# Editing a minibinder against pyridoxamine 5-phosphate oxidase

The starting design is a 92-residue minibinder that sits against pyridoxamine 5-phosphate oxidase from Bacteroidales, touching it with strands, helices and a long loop.

Target: MEKALAFLKEHTTVALATVENDSPKIRVFQIMKQEGTVFYFATNPKKEIYSQLQQNRHVEFLVMDGNISVRVAGEASLQVADDVAQEIYRNNPVLHRFHNTYRTIAYFSIVAEKIDYYDLGTSPITFESYSLI

Starting design: RIEVDVDNVILVIGEDPDNPDYYLARLYVRHDGEEHEIARFRIRKSPDLTYEDLFRRLLFALNFHDGFDDDDYDDDEISMGRRLAEGIERAQ

In silico complex, binder last:
Amino acid sequence: MEKALAFLKEHTTVALATVENDSPKIRVFQIMKQEGTVFYFATNPKKEIYSQLQQNRHVEFLVMDGNISVRVAGEASLQVADDVAQEIYRNNPVLHRFHNTYRTIAYFSIVAEKIDYYDLGTSPITFESYSLI
Amino acid sequence: RIEVDVDNVILVIGEDPDNPDYYLARLYVRHDGEEHEIARFRIRKSPDLTYEDLFRRLLFALNFHDGFDDDDYDDDEISMGRRLAEGIERAQ
């Protein structure tokens, strides 16, 4: 699991999937903070993903670089502690392009339930799956 | 070569030293007296490059960090992309 977590610290732009009325929805996100197996994100409260997460908290995200990919499955929460929200705003300059305050951003976290690590560059091929629940 | 400032966002477009057939566009955010690159993309040198193409690239580059979706534009996002694209036209 440490290889997967280290990879996610180095590759923070992920494809993130949500559910809307039994249909998958996917888009790109940047991981704003990683705390062990809890991953934090920021979005605009007007985005469709906000209501999707309100209605169905089950999510996955995936990132690949070269021969390595990591997939995280878990549950989203729209309740992010105020001090964490302020830290994310302070530490991620990109958020300042549209927001003069951390209070106008919709934050969410994903608590990982399963992490899969693939490395196609090893012989034999590496696959490690970690169930956290 | 070309620099356009809109609010705290800075767009710099110039030659790509590694890819002579391309311009390199970089977006920065000014924060705490520092400039932080938030996105970059290459633009093939071409007579096909239009204002609309540039606007769409800027809109994507500004928004991929927090969930890009074609139907889901905020007025501020649209305004920023438009103002940056218009700034490039004026600089030419």

The binder's strands cover the target helix running from Pro93 to Phe98. In the binder's loop, His65 and Gly67 form backbone hydrogen bonds with target strand residues Gln30 and Val28, while acidic binder residues gather near the target's Lys47.

All complexes here are computed models, so every binding outcome is a prediction rather than a measurement. Each new design is compared with the best so far, called the working design.

## N63E

What does an acid do in the binder's first helix? With N63E, predicted affinity falls. Asn63 only grazes the target's Lys47, Arg97 and Phe98, whereas Glu63 forms a salt bridge with Lys47. The contacts don't explain the loss, though extra charge may be costly beside an already acidic binder loop. The edit is dropped.

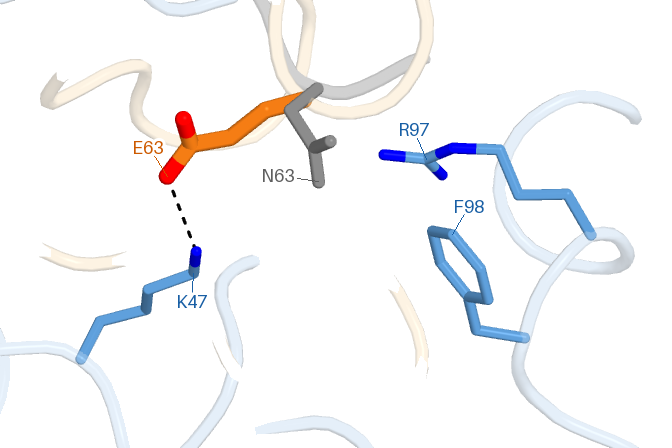
N63E near target Lys47, Arg97 and Phe98, with the old side chain gray, the new one orange and target residues blue. Each close-up shows one of several predicted models, with close polar atoms joined by dashes; a bond that most other predictions lack is treated as absent in the text.

## L62Q

How does a polar residue fare one position earlier? L62Q is predicted to bind more weakly. Gln62 retains leucine's backbone hydrogen bond to the target's Arg97, so the cost may lie in removing a hydrophobic side chain from the helix. Leu62 stays.

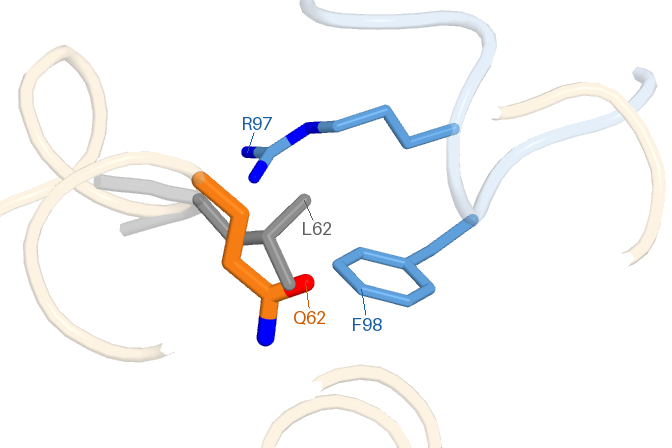
L62Q beside target Arg97 and Phe98.

## D74E

Does the length of this loop acid matter? D74E leaves predicted affinity about level. Asp74 hydrogen-bonds to the target's Asn44, while the longer Glu74 rests against target Lys46 instead. The trade appears even, and the working design keeps aspartate.

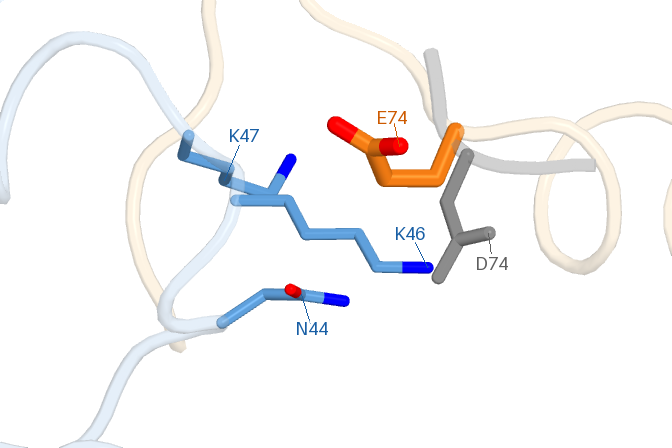
D74E with target Asn44, Lys46 and Lys47.

## G67W

What happens when the loop's glycine becomes tryptophan? Predicted affinity falls sharply with G67W. Gly67 pairs its backbone with the target's Val28, but the variant cannot be placed reliably on the target. A bulky ring probably prevents such a close approach, and the edit is discarded.

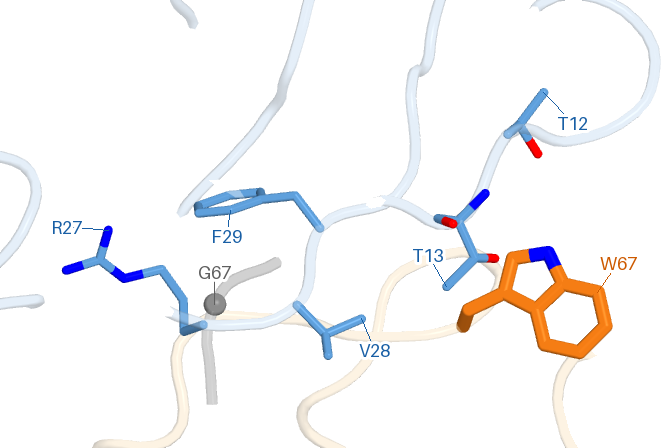
G67W laid onto the earlier design's pose, near target Arg27, Val28 and Phe29.

## E77D

What about a shorter acid in the binder's second helix? E77D is predicted to bind more weakly. Glu77 forms a salt bridge with the target's Lys47 and lies against its Phe98, while Asp77 hardly reaches either. The same charge seems less useful on a shorter side chain, so Glu77 remains.

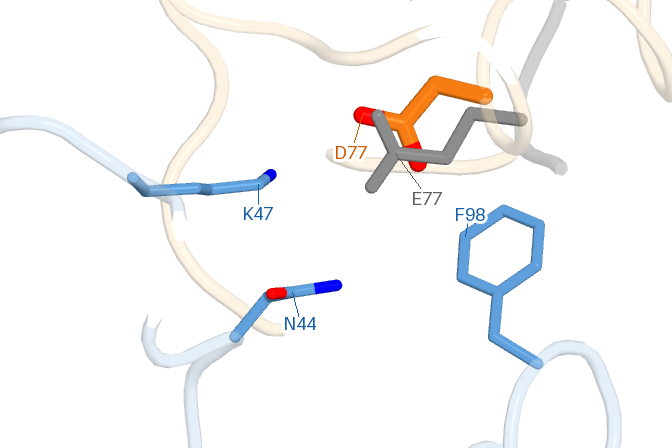
E77D with target Asn44, Lys47 and Phe98.

## D66S + E77L

What follows from neutralizing acids in the loop and second helix together? Predicted affinity falls with D66S + E77L. Ser66 preserves aspartate's contacts with the target's Thr43, but its link to target Arg97 changes from a salt bridge to a hydrogen bond. Leu77 still touches target Phe98 but cannot pair with Lys47. Either edit could be responsible, and neither is kept.

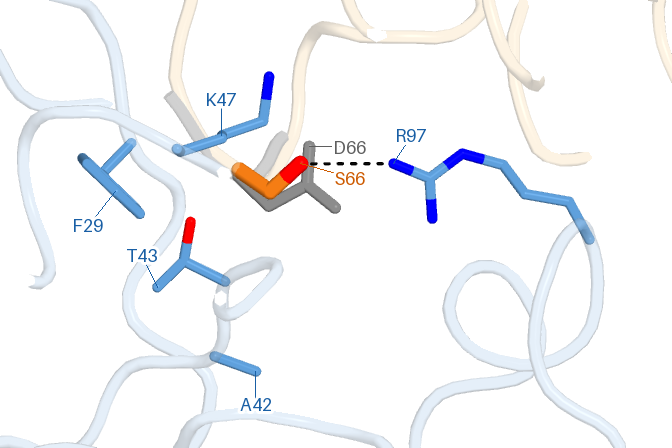
D66S near target Ala42, Thr43 and Arg97.

## N8Q + G67V

How do a longer amide and a branched side chain fare in the binder's loops? N8Q + G67V is predicted to bind much more weakly. Asn8 and Gly67 hydrogen-bond to the backbones of target His96 and Val28, respectively, but the variant has no dependable pose. Crowding at 67 would fit the tryptophan result, although Gln8 may contribute. Both edits are dropped.

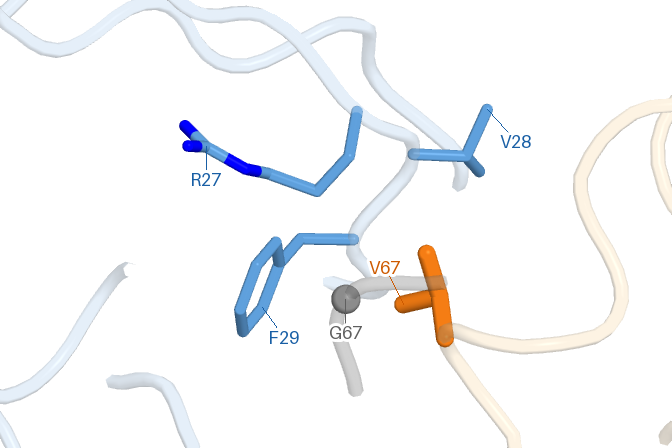
G67V beside target Arg27, Val28 and Phe29.

## F68A

What does trimming a loop phenylalanine do? With F68A, predicted affinity rises. Phe68 only brushes the target's Arg27 and Val28, and Ala68 is just as marginally involved with target Lys47. No new contact explains the gain, but shedding a little-used ring may let the loop settle more easily. This becomes the working design.

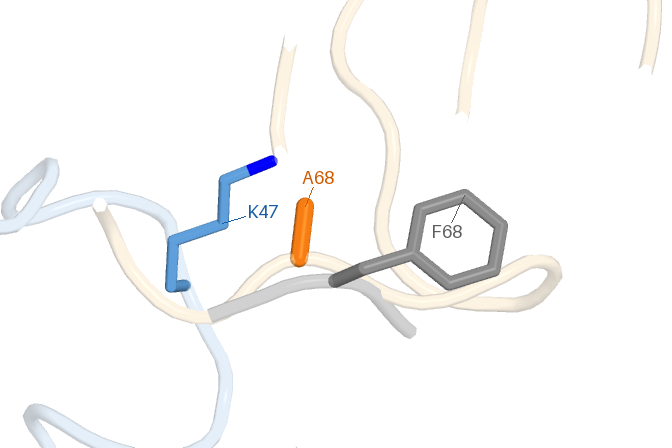
F68A near target Lys47.

## L62W

How does a larger hydrophobic residue suit the first helix? L62W is predicted to bind far more weakly. Trp62 keeps the backbone hydrogen bond to target Arg97 and adds packing against Arg97 and Phe98, while the binder's Asp66 stops resting on target Thr43. Taken with L62Q, this suggests that the position needs both hydrophobicity and moderate size. Leucine stays.

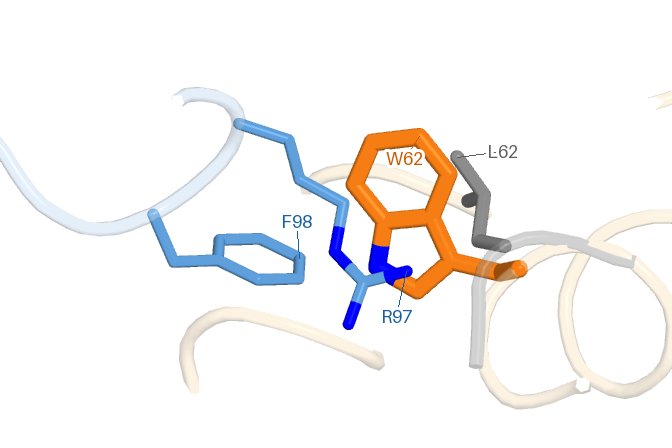
L62W against target Arg97 and Phe98.

## N8K + Y73F

What if one loop gains a positive charge while another loses a hydroxyl? Predicted affinity falls steeply with N8K + Y73F. Asn8 hydrogen-bonds to the target's His96 backbone and Tyr73 skims its Lys47, but the variant's placement is too uncertain to read new contacts. Both designs that replace Asn8 also carry another edit, so its importance is unresolved. Neither change carries forward.

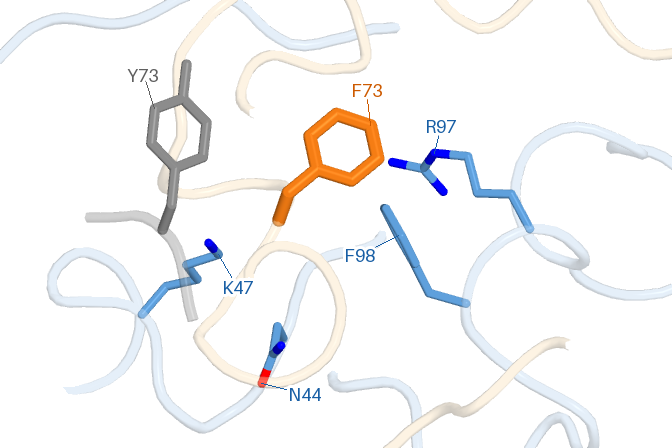
Y73F laid onto the earlier design's pose, near target Asn44, Lys47, Arg97 and Phe98.

## H36M

How does methionine compare with histidine on the binder's fourth strand? H36M is predicted to bind much more weakly. Both side chains lie against the target's Pro93, and binder Asp66 again loses its packing with target Thr43. A flat ring may suit proline better than a flexible chain, but the contacts hardly explain so large a drop. His36 is retained.

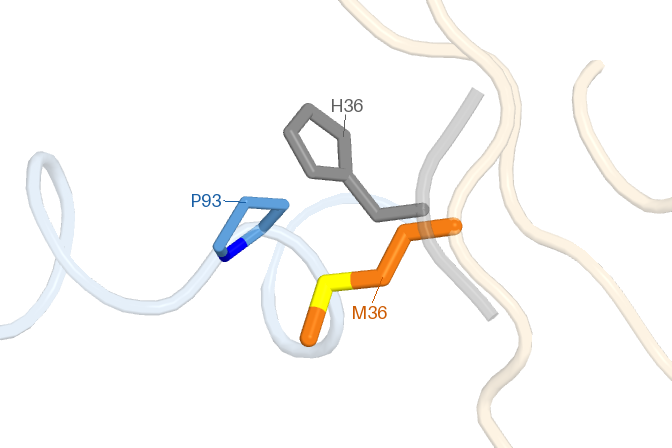
H36M beside target Pro93.

## D74H

What does histidine do in place of the loop's Asp74? Predicted affinity falls with D74H. Like glutamate earlier, His74 gives up the hydrogen bond to target Asn44 and leans on target Lys46. Since glutamate is tolerated, the likelier cost is losing negative charge near the target's lysines. Asp74 stays.

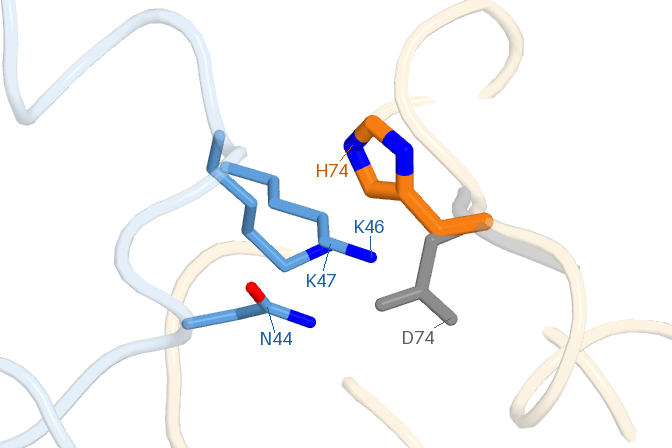
D74H with target Asn44, Lys46 and Lys47.

## D66F

What happens when the loop's Asp66 becomes aromatic? D66F is predicted to bind more tightly. The salt bridge to target Arg97 disappears, but the backbone hydrogen bond to target Thr43 survives, and Phe66 nestles among the target's Met32, Ala42, Val94, Leu95 and Arg97. Filling this largely hydrophobic pocket apparently outweighs the lost charge pair. D66F joins F68A in the working design.

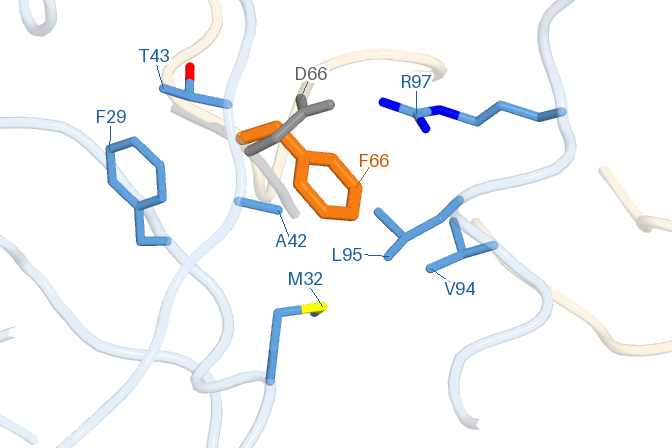
D66F among target Met32, Ala42, Val94, Leu95 and Arg97.

## F66I

How does isoleucine compare at the same position? With F66I, predicted affinity falls. Ile66 contacts the target's Ala42, Thr43 and Lys47, losing the ring's contacts with Met32, Val94, Leu95 and Arg97. Hydrophobicity alone seems insufficient without the reach to fill the pocket. Phe66 remains.

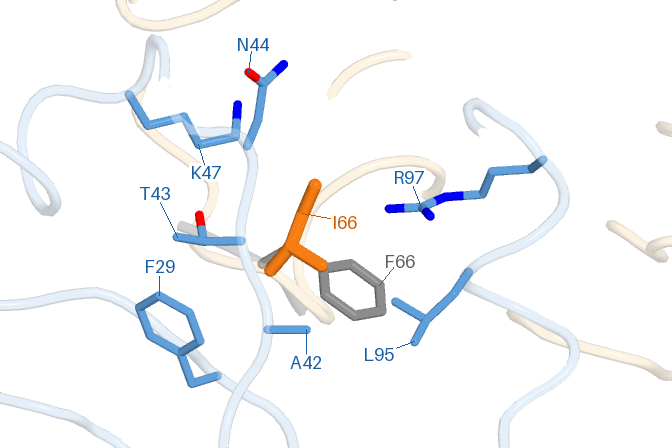
F66I near target Ala42, Thr43, Lys47, Leu95 and Arg97.

## H31T + D70P

What do threonine in the third strand and proline in the loop do together? H31T + D70P is predicted to bind more tightly. His31 rests against the target's Pro93 and His96, whereas Thr31 leaves Pro93 and adds a hydrogen bond to His96. Neither Asp70 nor Pro70 touches the target consistently, though proline may stiffen the loop. Elsewhere, binder His65 gains a hydrogen bond to target Thr13, and binder Phe66 loses its bond to target Thr43. The credit cannot be divided, and both edits enter the working design.

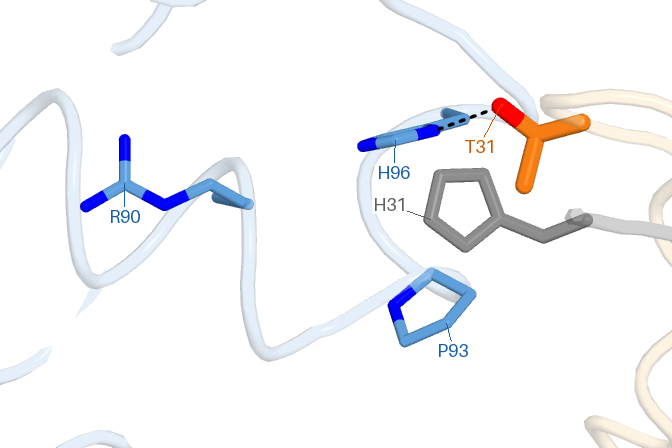
H31T with target Arg90, Pro93 and His96.

## I38M

Does side-chain branching matter on the fourth strand? I38M leaves predicted affinity essentially unchanged. Isoleucine and methionine both cover the target's Val94 and Arg97, suggesting that either nonpolar shape serves. The working design keeps Ile38.

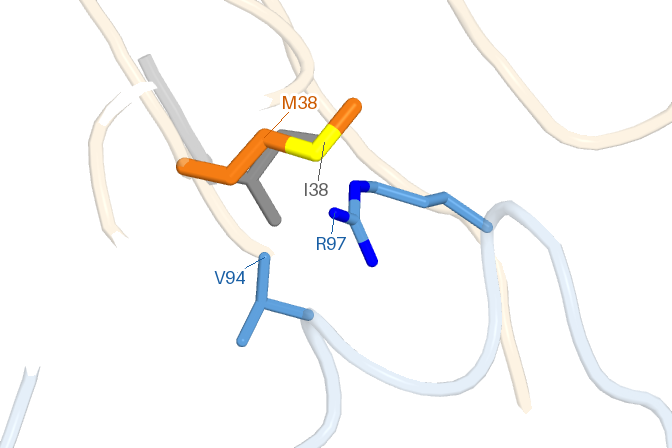
I38M against target Val94 and Arg97.

## D76E

What does a longer acid do in the second helix? Predicted affinity holds steady with D76E. Asp76 has only glancing contact with the target's Lys46 and Phe98, while Glu76 reaches far enough to lie against Phe98. That contact brings no clear benefit, so Asp76 stays.

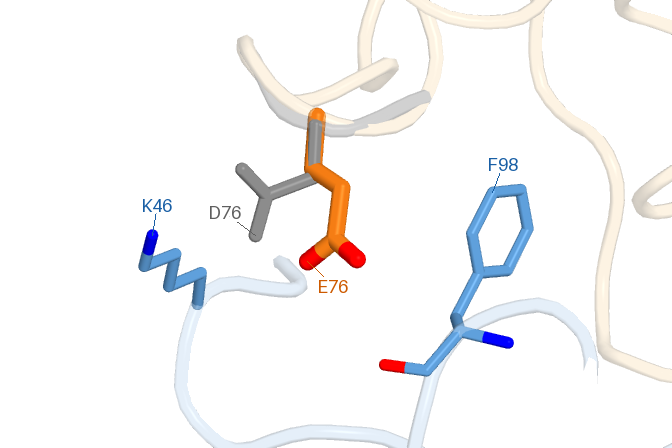
D76E near target Lys46 and Phe98.

## The resulting design

The best design overall carries H31T + D66F + F68A + D70P. It is predicted to bind far more tightly than the starting design, and its interface is modeled with confidence.

Final design: RIEVDVDNVILVIGEDPDNPDYYLARLYVRTDGEEHEIARFRIRKSPDLTYEDLFRRLLFALNFHFGADPDDYDDDEISMGRRLAEGIERAQ

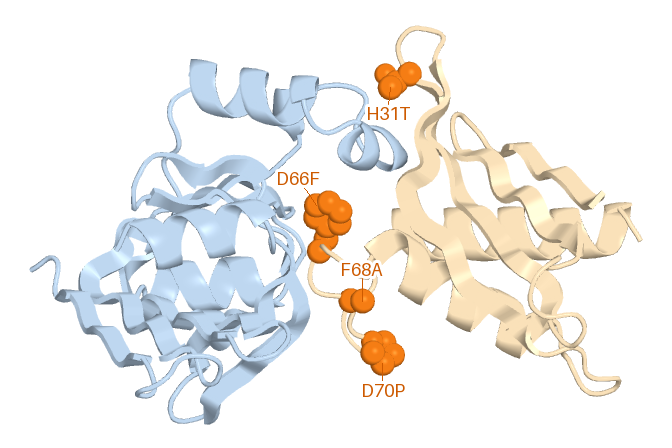
The whole final complex, with the target pale blue, the binder pale orange and side chains that differ from the start as orange spheres.

## What this target wants from a binder

The predictions favor phenylalanine at binder position 66, filling the pocket lined by the target's Met32, Ala42, Val94, Leu95 and Arg97. They also favor a compact loop around it, with Gly67 pairing closely with the target strand and alanine at 68.

Along the target's Pro93–Phe98 helix, the preferred binder residues are histidine at 36, leucine at 62 and a medium-sized nonpolar residue at 38. Thr31 and Pro70 are favored as a pair, and Asn8 is prudent to keep. Near the target's Lys46 and Lys47, the models prefer either acid at binder position 74 and the full reach of glutamate at 77.

The predictions argue against bulk at binder position 67, glutamine or tryptophan at 62, methionine at 36 and another acid at 63. As N63E and L62W show, an added contact can come with lower predicted affinity, so a side chain's overall fit appears to matter more than any new interaction it makes.